# Shaping a nanobody against a tetratricopeptide repeat protein

The target is a tetratricopeptide repeat protein from Pasteurellaceae, possibly a single domain of it. Its mostly helical binding site has a nonpolar middle flanked by acidic residues. All structures and outcomes here are a model's predictions, unverified by experiment.

Target: MKLNKTLLSTLLLSFAIASNVYAETAEEKFSRAVQYDKQQNYQAAFPIFKEFAEQGDASSQFNLGLMFSNGDGVSQDYHQAAKWYQKAAEQGYAKAQAMLGGMYGLGQGVRQNGAAAKMWIGKACDNGYRDVCDLYRELNGGK

Starting nanobody: QVQLVESGGGLVQPGRSLRLSCAASGYNFRRDDFAWYRQAPGKQRELVASILSDGITYYADSVKGRFTISRDNGKNTVYLQMNSLKPEDTAVYYCNVANEDYWGQGTQVTVSS

Numbering is sequential along each chain. Swaps are always in the binder, and the residues they contact are the target's. Each round is compared with the baseline, the best design so far.

## Round 1

Problem: L52 in CDR2 packs against target A98 and M99, while the binder's own A98, in CDR3, grazes Y129 and D131. Does L52G with A98N outperform the baseline?

Solution: No, it is predicted to underperform badly, with no reliable pose. Glycine may strip away needed packing, though A98N could also be responsible.

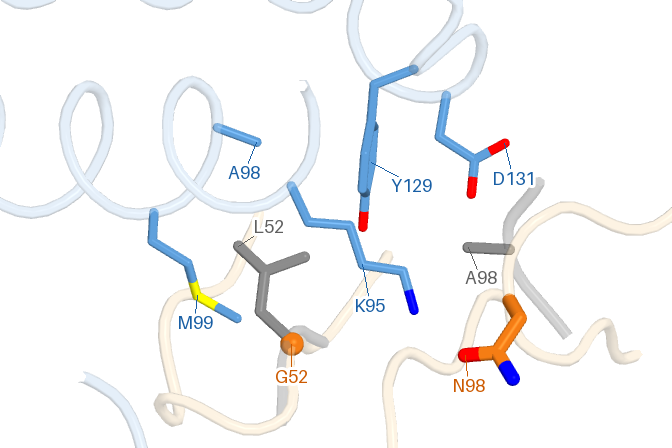
L52G and A98N are overlaid on the baseline pose near target A98, M99 and Y129, with old side chains gray, new ones orange and target residues blue. These views use one predicted model apiece and draw its polar contacts as dashes; the text counts only contacts that most of the models share.

## Round 2

Problem: D33 in CDR1 hydrogen-bonds to target Y129, which binder A98 brushes. Tighter or looser binding after D33W and A98N?

Solution: Much looser, the model predicts, and no dependable pose emerges. Tryptophan may crowd Y129, but A98N again clouds the cause.

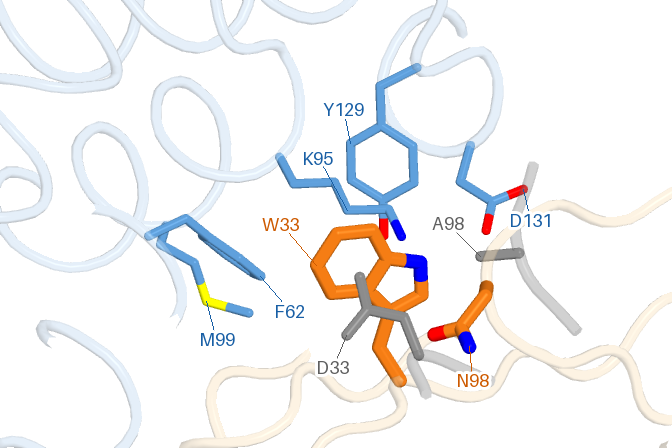
D33W and A98N appear with target K95, Y129 and D131.

## Round 3

Problem: In CDR2, D54 hydrogen-bonds to target Y85 and touches M99, and I56 contacts M99 and G102. Should D54N with I56A be avoided?

Solution: No, it boosts predicted binding and becomes the baseline. N54 hydrogen-bonds to Q108 and the M99 backbone, while A56 still touches G102. Unlike aspartate, asparagine can donate a side-chain hydrogen bond, which may suit this spot.

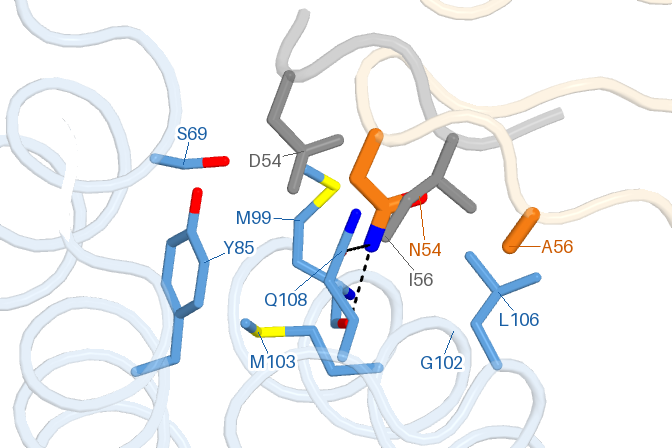
D54N and I56A appear with target Y85, M99, G102 and Q108.

## Round 4

Problem: L52 rests on target A98 and M99. In CDR3, binder A98 touches D131, and N99 contacts Y129 and bonds to D131 through its backbone. How would binding shift with L52F, A98M and N99G?

Solution: It would probably not shift, so the baseline stays. F52 adds V132 and L135, and M98 reaches Y129, but hydrogen bonds lost elsewhere may offset the extra packing.

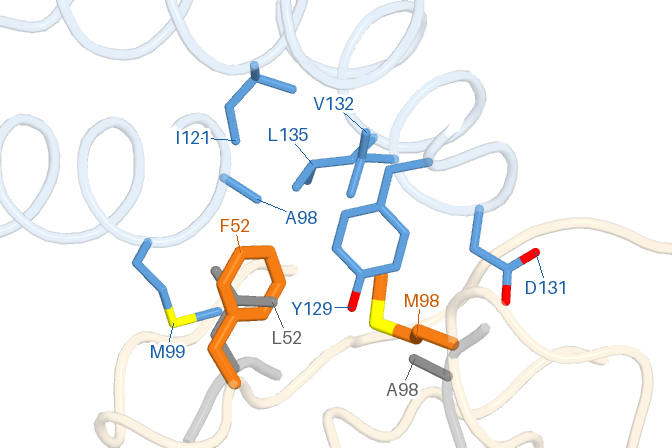
L52F and A98M appear with target Y129, V132 and L135.

## Round 5

Problem: N28 in CDR1 hydrogen-bonds to target Y42, and Y58 in CDR2 lies against I121, L135 and L139. Is N28L with Y58V affinity-enhancing, affinity-reducing or neutral?

Solution: Strongly affinity-reducing in the model, with no trustworthy pose. Leucine cannot keep the side-chain hydrogen bond, and valine may be too short for the nonpolar patch.

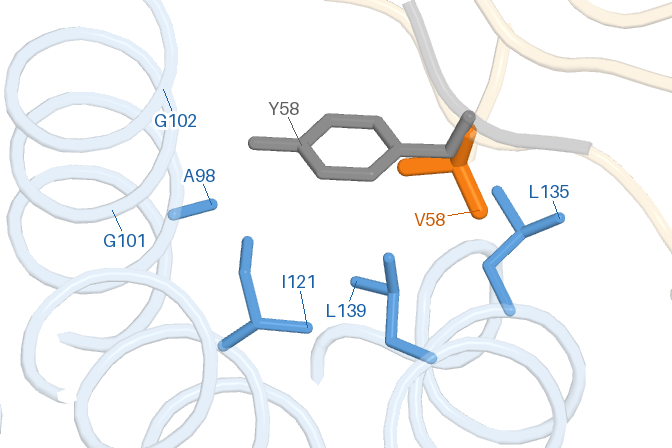
Y58V is overlaid on the baseline pose near target I121, L135 and L139.

## Round 6

Problem: N54 bonds to target M99 and Q108, and binder N99 contacts Y129 and D131. Does N54P with N99T outperform the baseline?

Solution: No, it is expected to fall far short, and its placement is uncertain. Proline lacks hydrogen-bond donors and may distort CDR2.

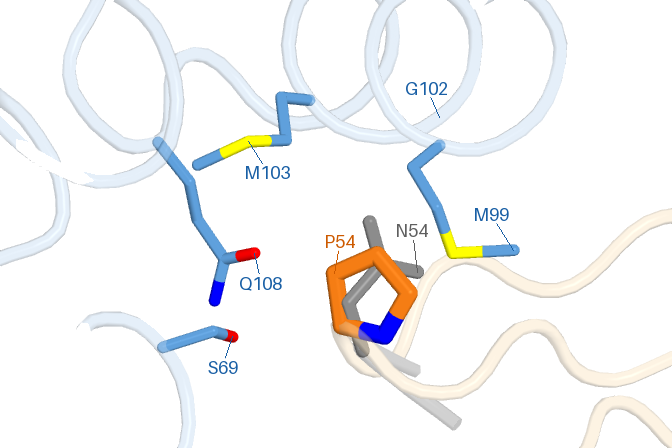
N54P appears with target M99 and Q108.

## Round 7

Problem: N28 bonds to target Y42, and Y58 covers I121, L135 and L139. Tighter or looser after N28F and Y58I?

Solution: Far looser by prediction, without a credible pose. As in round 5, losing either the polar group or the ring could explain it.

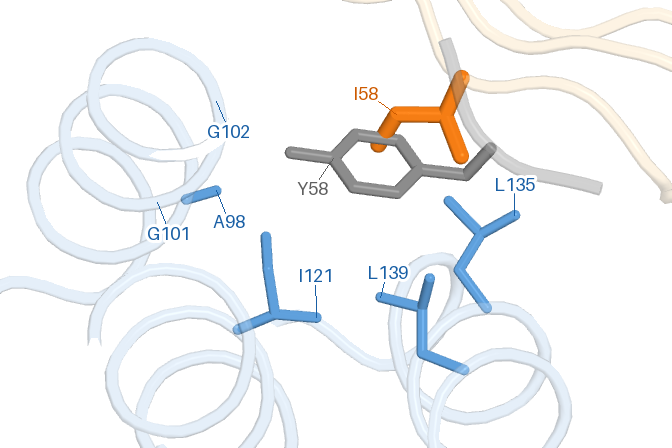
Y58I appears with target I121, L135 and L139.

## Round 8

Problem: L52 contacts target A98 and M99, and binder A98 contacts D131. Should L52V with A98F be avoided?

Solution: Yes, predicted binding drops sharply and no convincing pose remains. Valine may underfill its space, or phenylalanine may crowd D131.

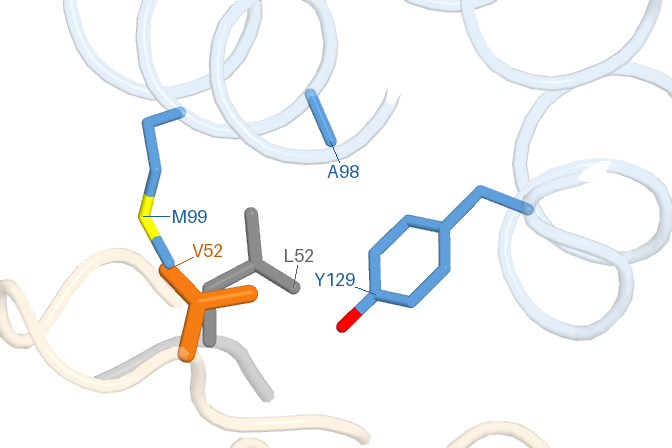
L52V appears with target A98, M99 and Y129.

## Round 9

Problem: Y58 covers target I121, L135 and L139, binder A98 touches D131, and N99 meets Y129 and D131. How would binding shift with Y58F, A98M and N99G?

Solution: It would probably strengthen, making this the baseline. F58 packs against G102, I121 and L135. M98 spans Y129, D131, V132 and L135, and G99 keeps the backbone bond to D131. Round 4 shares the CDR3 swaps without a gain, hinting that a ring with no hydroxyl suits this nonpolar patch.

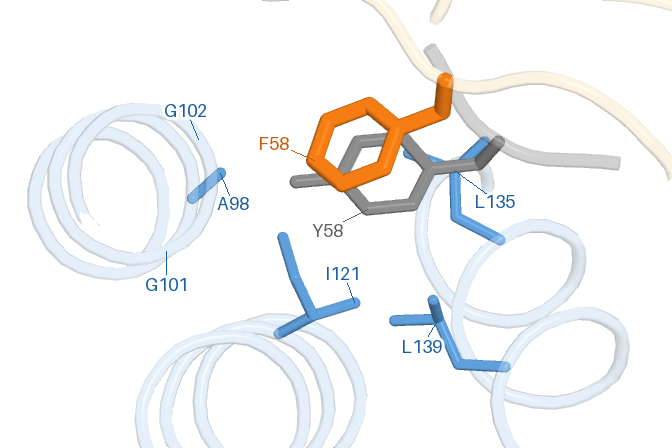
Y58F appears with target G102, I121 and L135.

## Round 10

Problem: In CDR2, L52 touches target A98 and M99, the S53 backbone bonds to N70, and T57 grazes L106. Classify L52F with S53A and T57A as affinity-enhancing, affinity-reducing or neutral.

Solution: Neutral in the model, so the baseline stands. F52 adds I121, V132 and L135, but A53 only brushes the target and A57 has no lasting contact. Gains and losses may cancel.

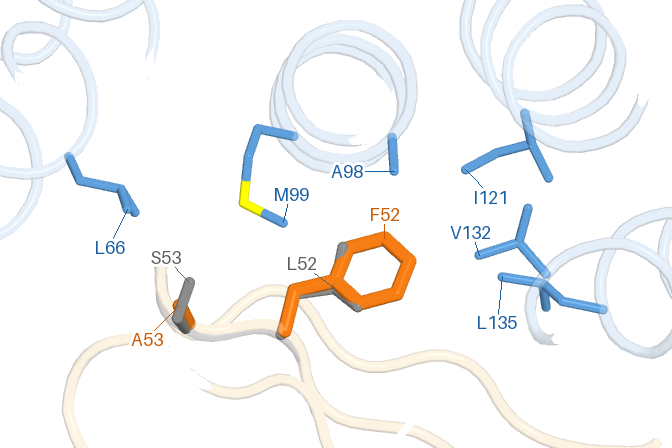
L52F and S53A appear with target L66, M99, I121 and L135.

## Round 11

Problem: L52 still rests on target A98 and M99, and S53 bonds to N70. Does L52F with S53A outperform the baseline?

Solution: Yes, it is predicted to outperform, and both swaps carry forward. F52 again reaches I121, V132 and L135, plausibly filling the nonpolar middle, and A53 retains the N70 bond. Only T57A separates this from round 10, so keeping threonine seems to matter, though its slight contact does not explain why.

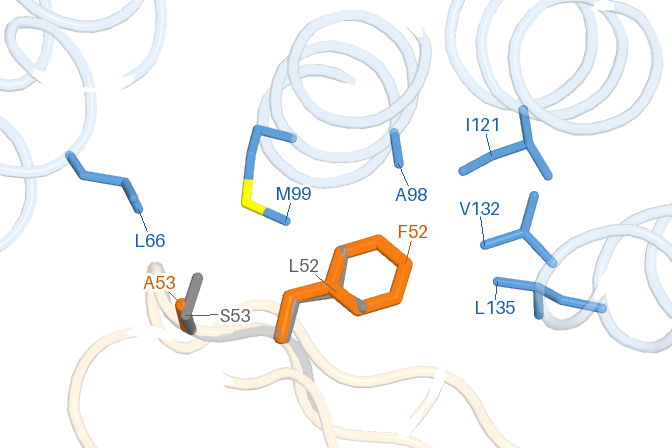
L52F and S53A appear with target M99, I121, V132 and L135.

## Round 12

Problem: N54 bonds to the target M99 backbone, F58 covers G102, I121, L135 and L139, and N96 in CDR3 grazes D131. Tighter or looser after N54V, F58N and N96T?

Solution: Much looser, by prediction. V54 packs against Y85, M99 and M103 without the hydrogen bond, N58 keeps only L135, and T96 makes no stable contact. A small polar residue probably covers the ring's patch poorly.

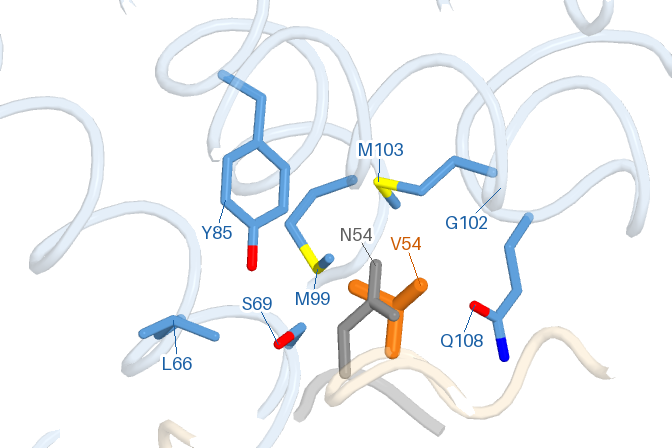
N54V appears with target Y85, M99 and M103.

## Round 13

Problem: N28 leans on target K38, and S50 in CDR2 skims L135. Should N28D with S50R be avoided?

Solution: Yes, modelled binding drops steeply. D28 sits near D37, where like charges probably repel. R50 contacts L135 and bonds to the D131 backbone, but its bulk may disturb neighboring packing.

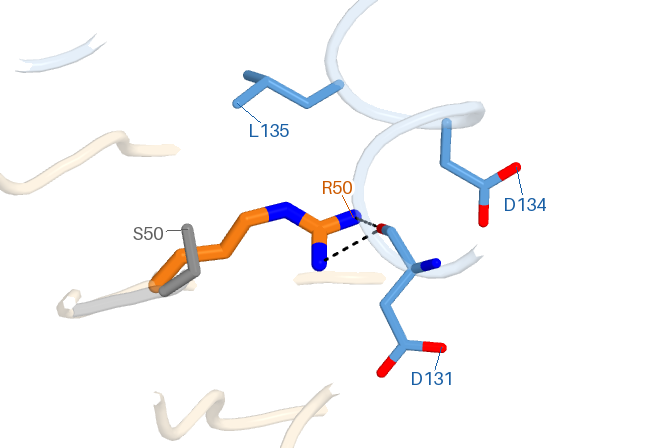
S50R appears with target D131, D134 and L135.

## Round 14

Problem: F52 fills the target's nonpolar middle, A53 bonds to N70, and N54 to M99. How would binding shift with F52I, A53N and N54V?

Solution: It would likely weaken greatly. N53 still bonds to N70, but I52 touches only M99, and V54 trades its hydrogen bond for packing. Either loss could be responsible.

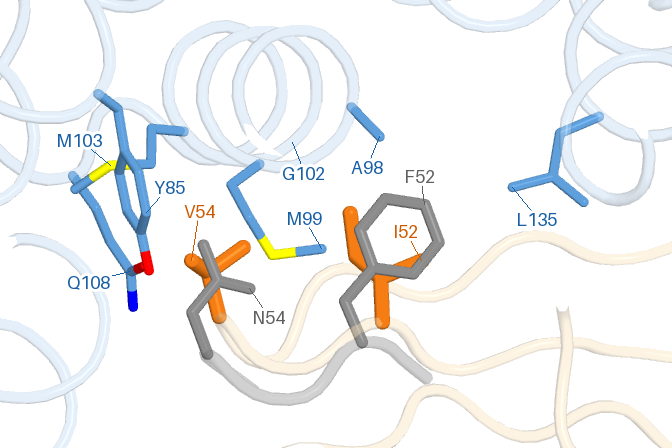
F52I and N54V appear with target Y85, M99 and L135.

## Round 15

Problem: R31 in CDR1 forms salt bridges with target D37 and D72, T57 grazes L106, and G99 bonds to D131. Is R31E with T57N and G99M affinity-enhancing, affinity-reducing or neutral?

Solution: Severely affinity-reducing, as computed. N57 still grazes L106 and binder M99 adds contacts with K95 and Y129. However, E31 loses both salt bridges and faces the acidic D37, the likeliest cause.

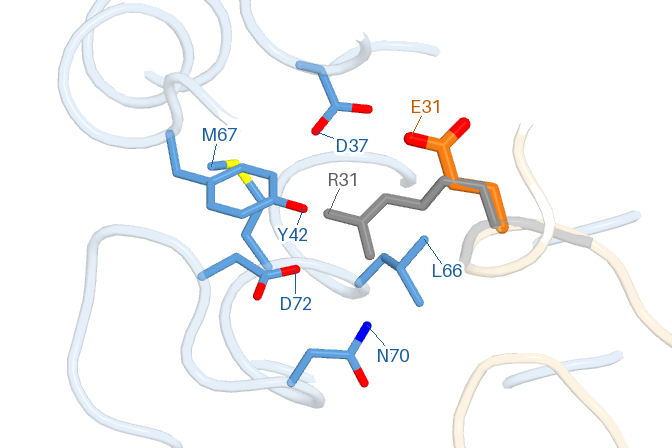
R31E appears with target D37, L66 and D72.

## Round 16

Problem: A53 bonds to target N70, N54 bonds to M99, and M98 contacts Y129, D131 and V132. Does A53F with N54L and M98I outperform the baseline?

Solution: No, it is predicted to do far worse, with no reliable pose. Crowding in CDR2 is plausible, but no contacts are available to confirm it.

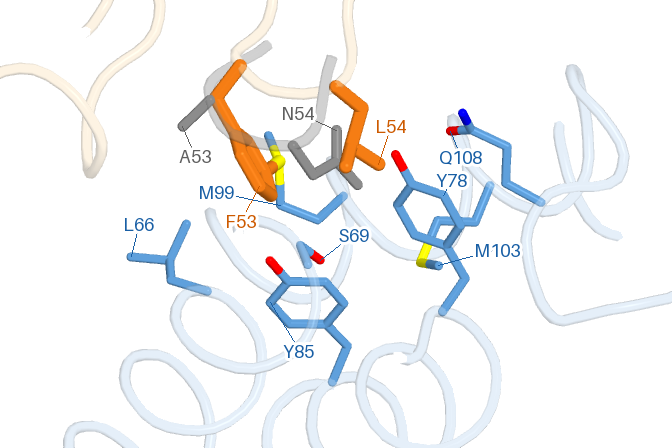
A53F and N54L appear with target L66, Y85 and M99.

## Round 17

Problem: F58 covers target G102, I121, L135 and L139, and the G99 backbone bonds to D131. Tighter or looser after F58L and G99S?

Solution: Looser, the model suggests. L58 keeps only I121 and L135, and S99 touches Y129 but loses the D131 bond. Leucine may preserve only part of the ring's packing.

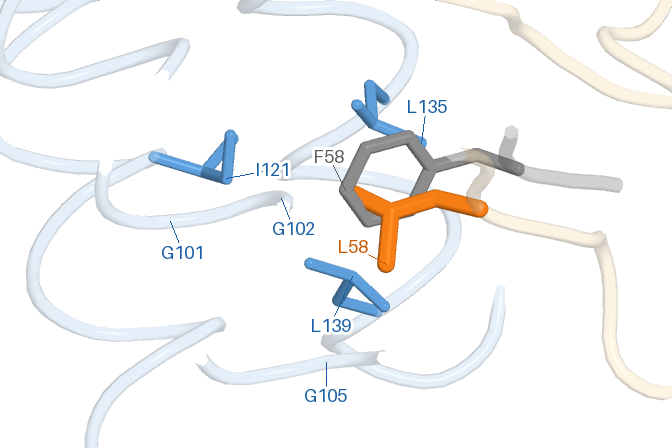
F58L appears with target G102, I121, L135 and L139.

## Round 18

Problem: R30 in CDR1 rests against target Q40, and N54 bonds to the M99 backbone. Should R30Y with N54V be avoided?

Solution: Yes, expected binding falls sharply. Y30 gains hydrogen bonds to Y42 and D72, but V54 lacks the M99 bond. Every variant with N54V fares badly, which implicates that loss, although the swap is never tested alone.

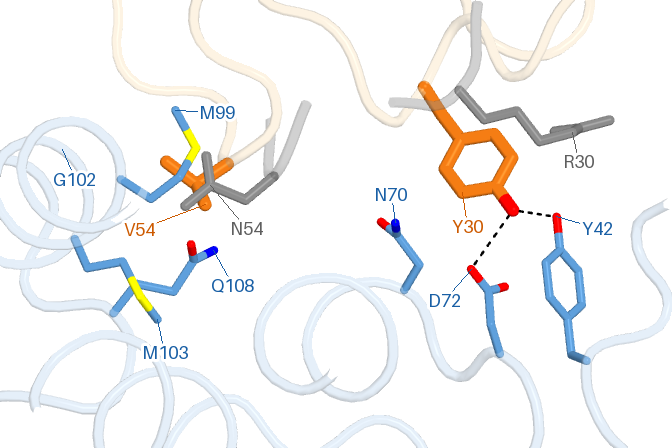
R30Y and N54V appear with target Y42, D72 and M99.

## What this target wants

The best design comes from round 11 and carries L52F, S53A, D54N, I56A, Y58F, A98M and N99G. Its interface is confidently modelled, and it is predicted to bind far better than the start.

Final nanobody: QVQLVESGGGLVQPGRSLRLSCAASGYNFRRDDFAWYRQAPGKQRELVASIFANGATFYADSVKGRFTISRDNGKNTVYLQMNSLKPEDTAVYYCNVMGEDYWGQGTQVTVSS

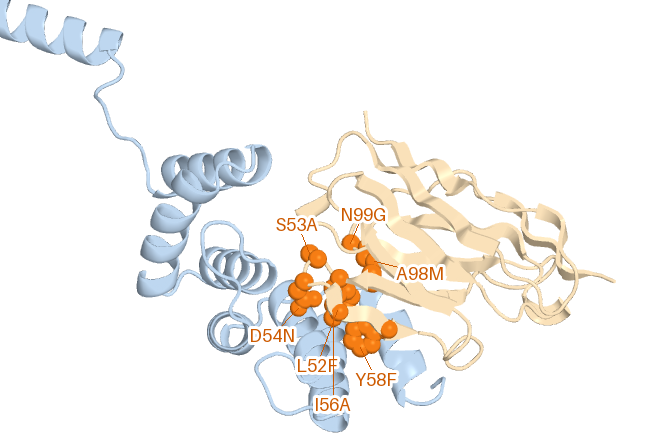
The final complex shows the target in pale blue, the binder in pale orange and the changed side chains as orange spheres.

The predictions favor aromatic rings at binder positions 52 and 58, covering the nonpolar surface around target M99, I121, V132 and L135. Between them, they favor small residues at 53 and 56, an asparagine at 54 that bonds to the M99 backbone, and threonine at 57. In CDR3, methionine at 98 packs against Y129 and V132 while glycine at 99 bonds to D131. In CDR1, arginine at 31 pairs with D37 and D72, and aspartate at 33 bonds to Y129.

The predictions disfavor acidic residues near target D37, smaller side chains at 52 or 58, and nonpolar replacements at 28 or 54. Because the swaps come in groups, these single-position preferences remain inferences.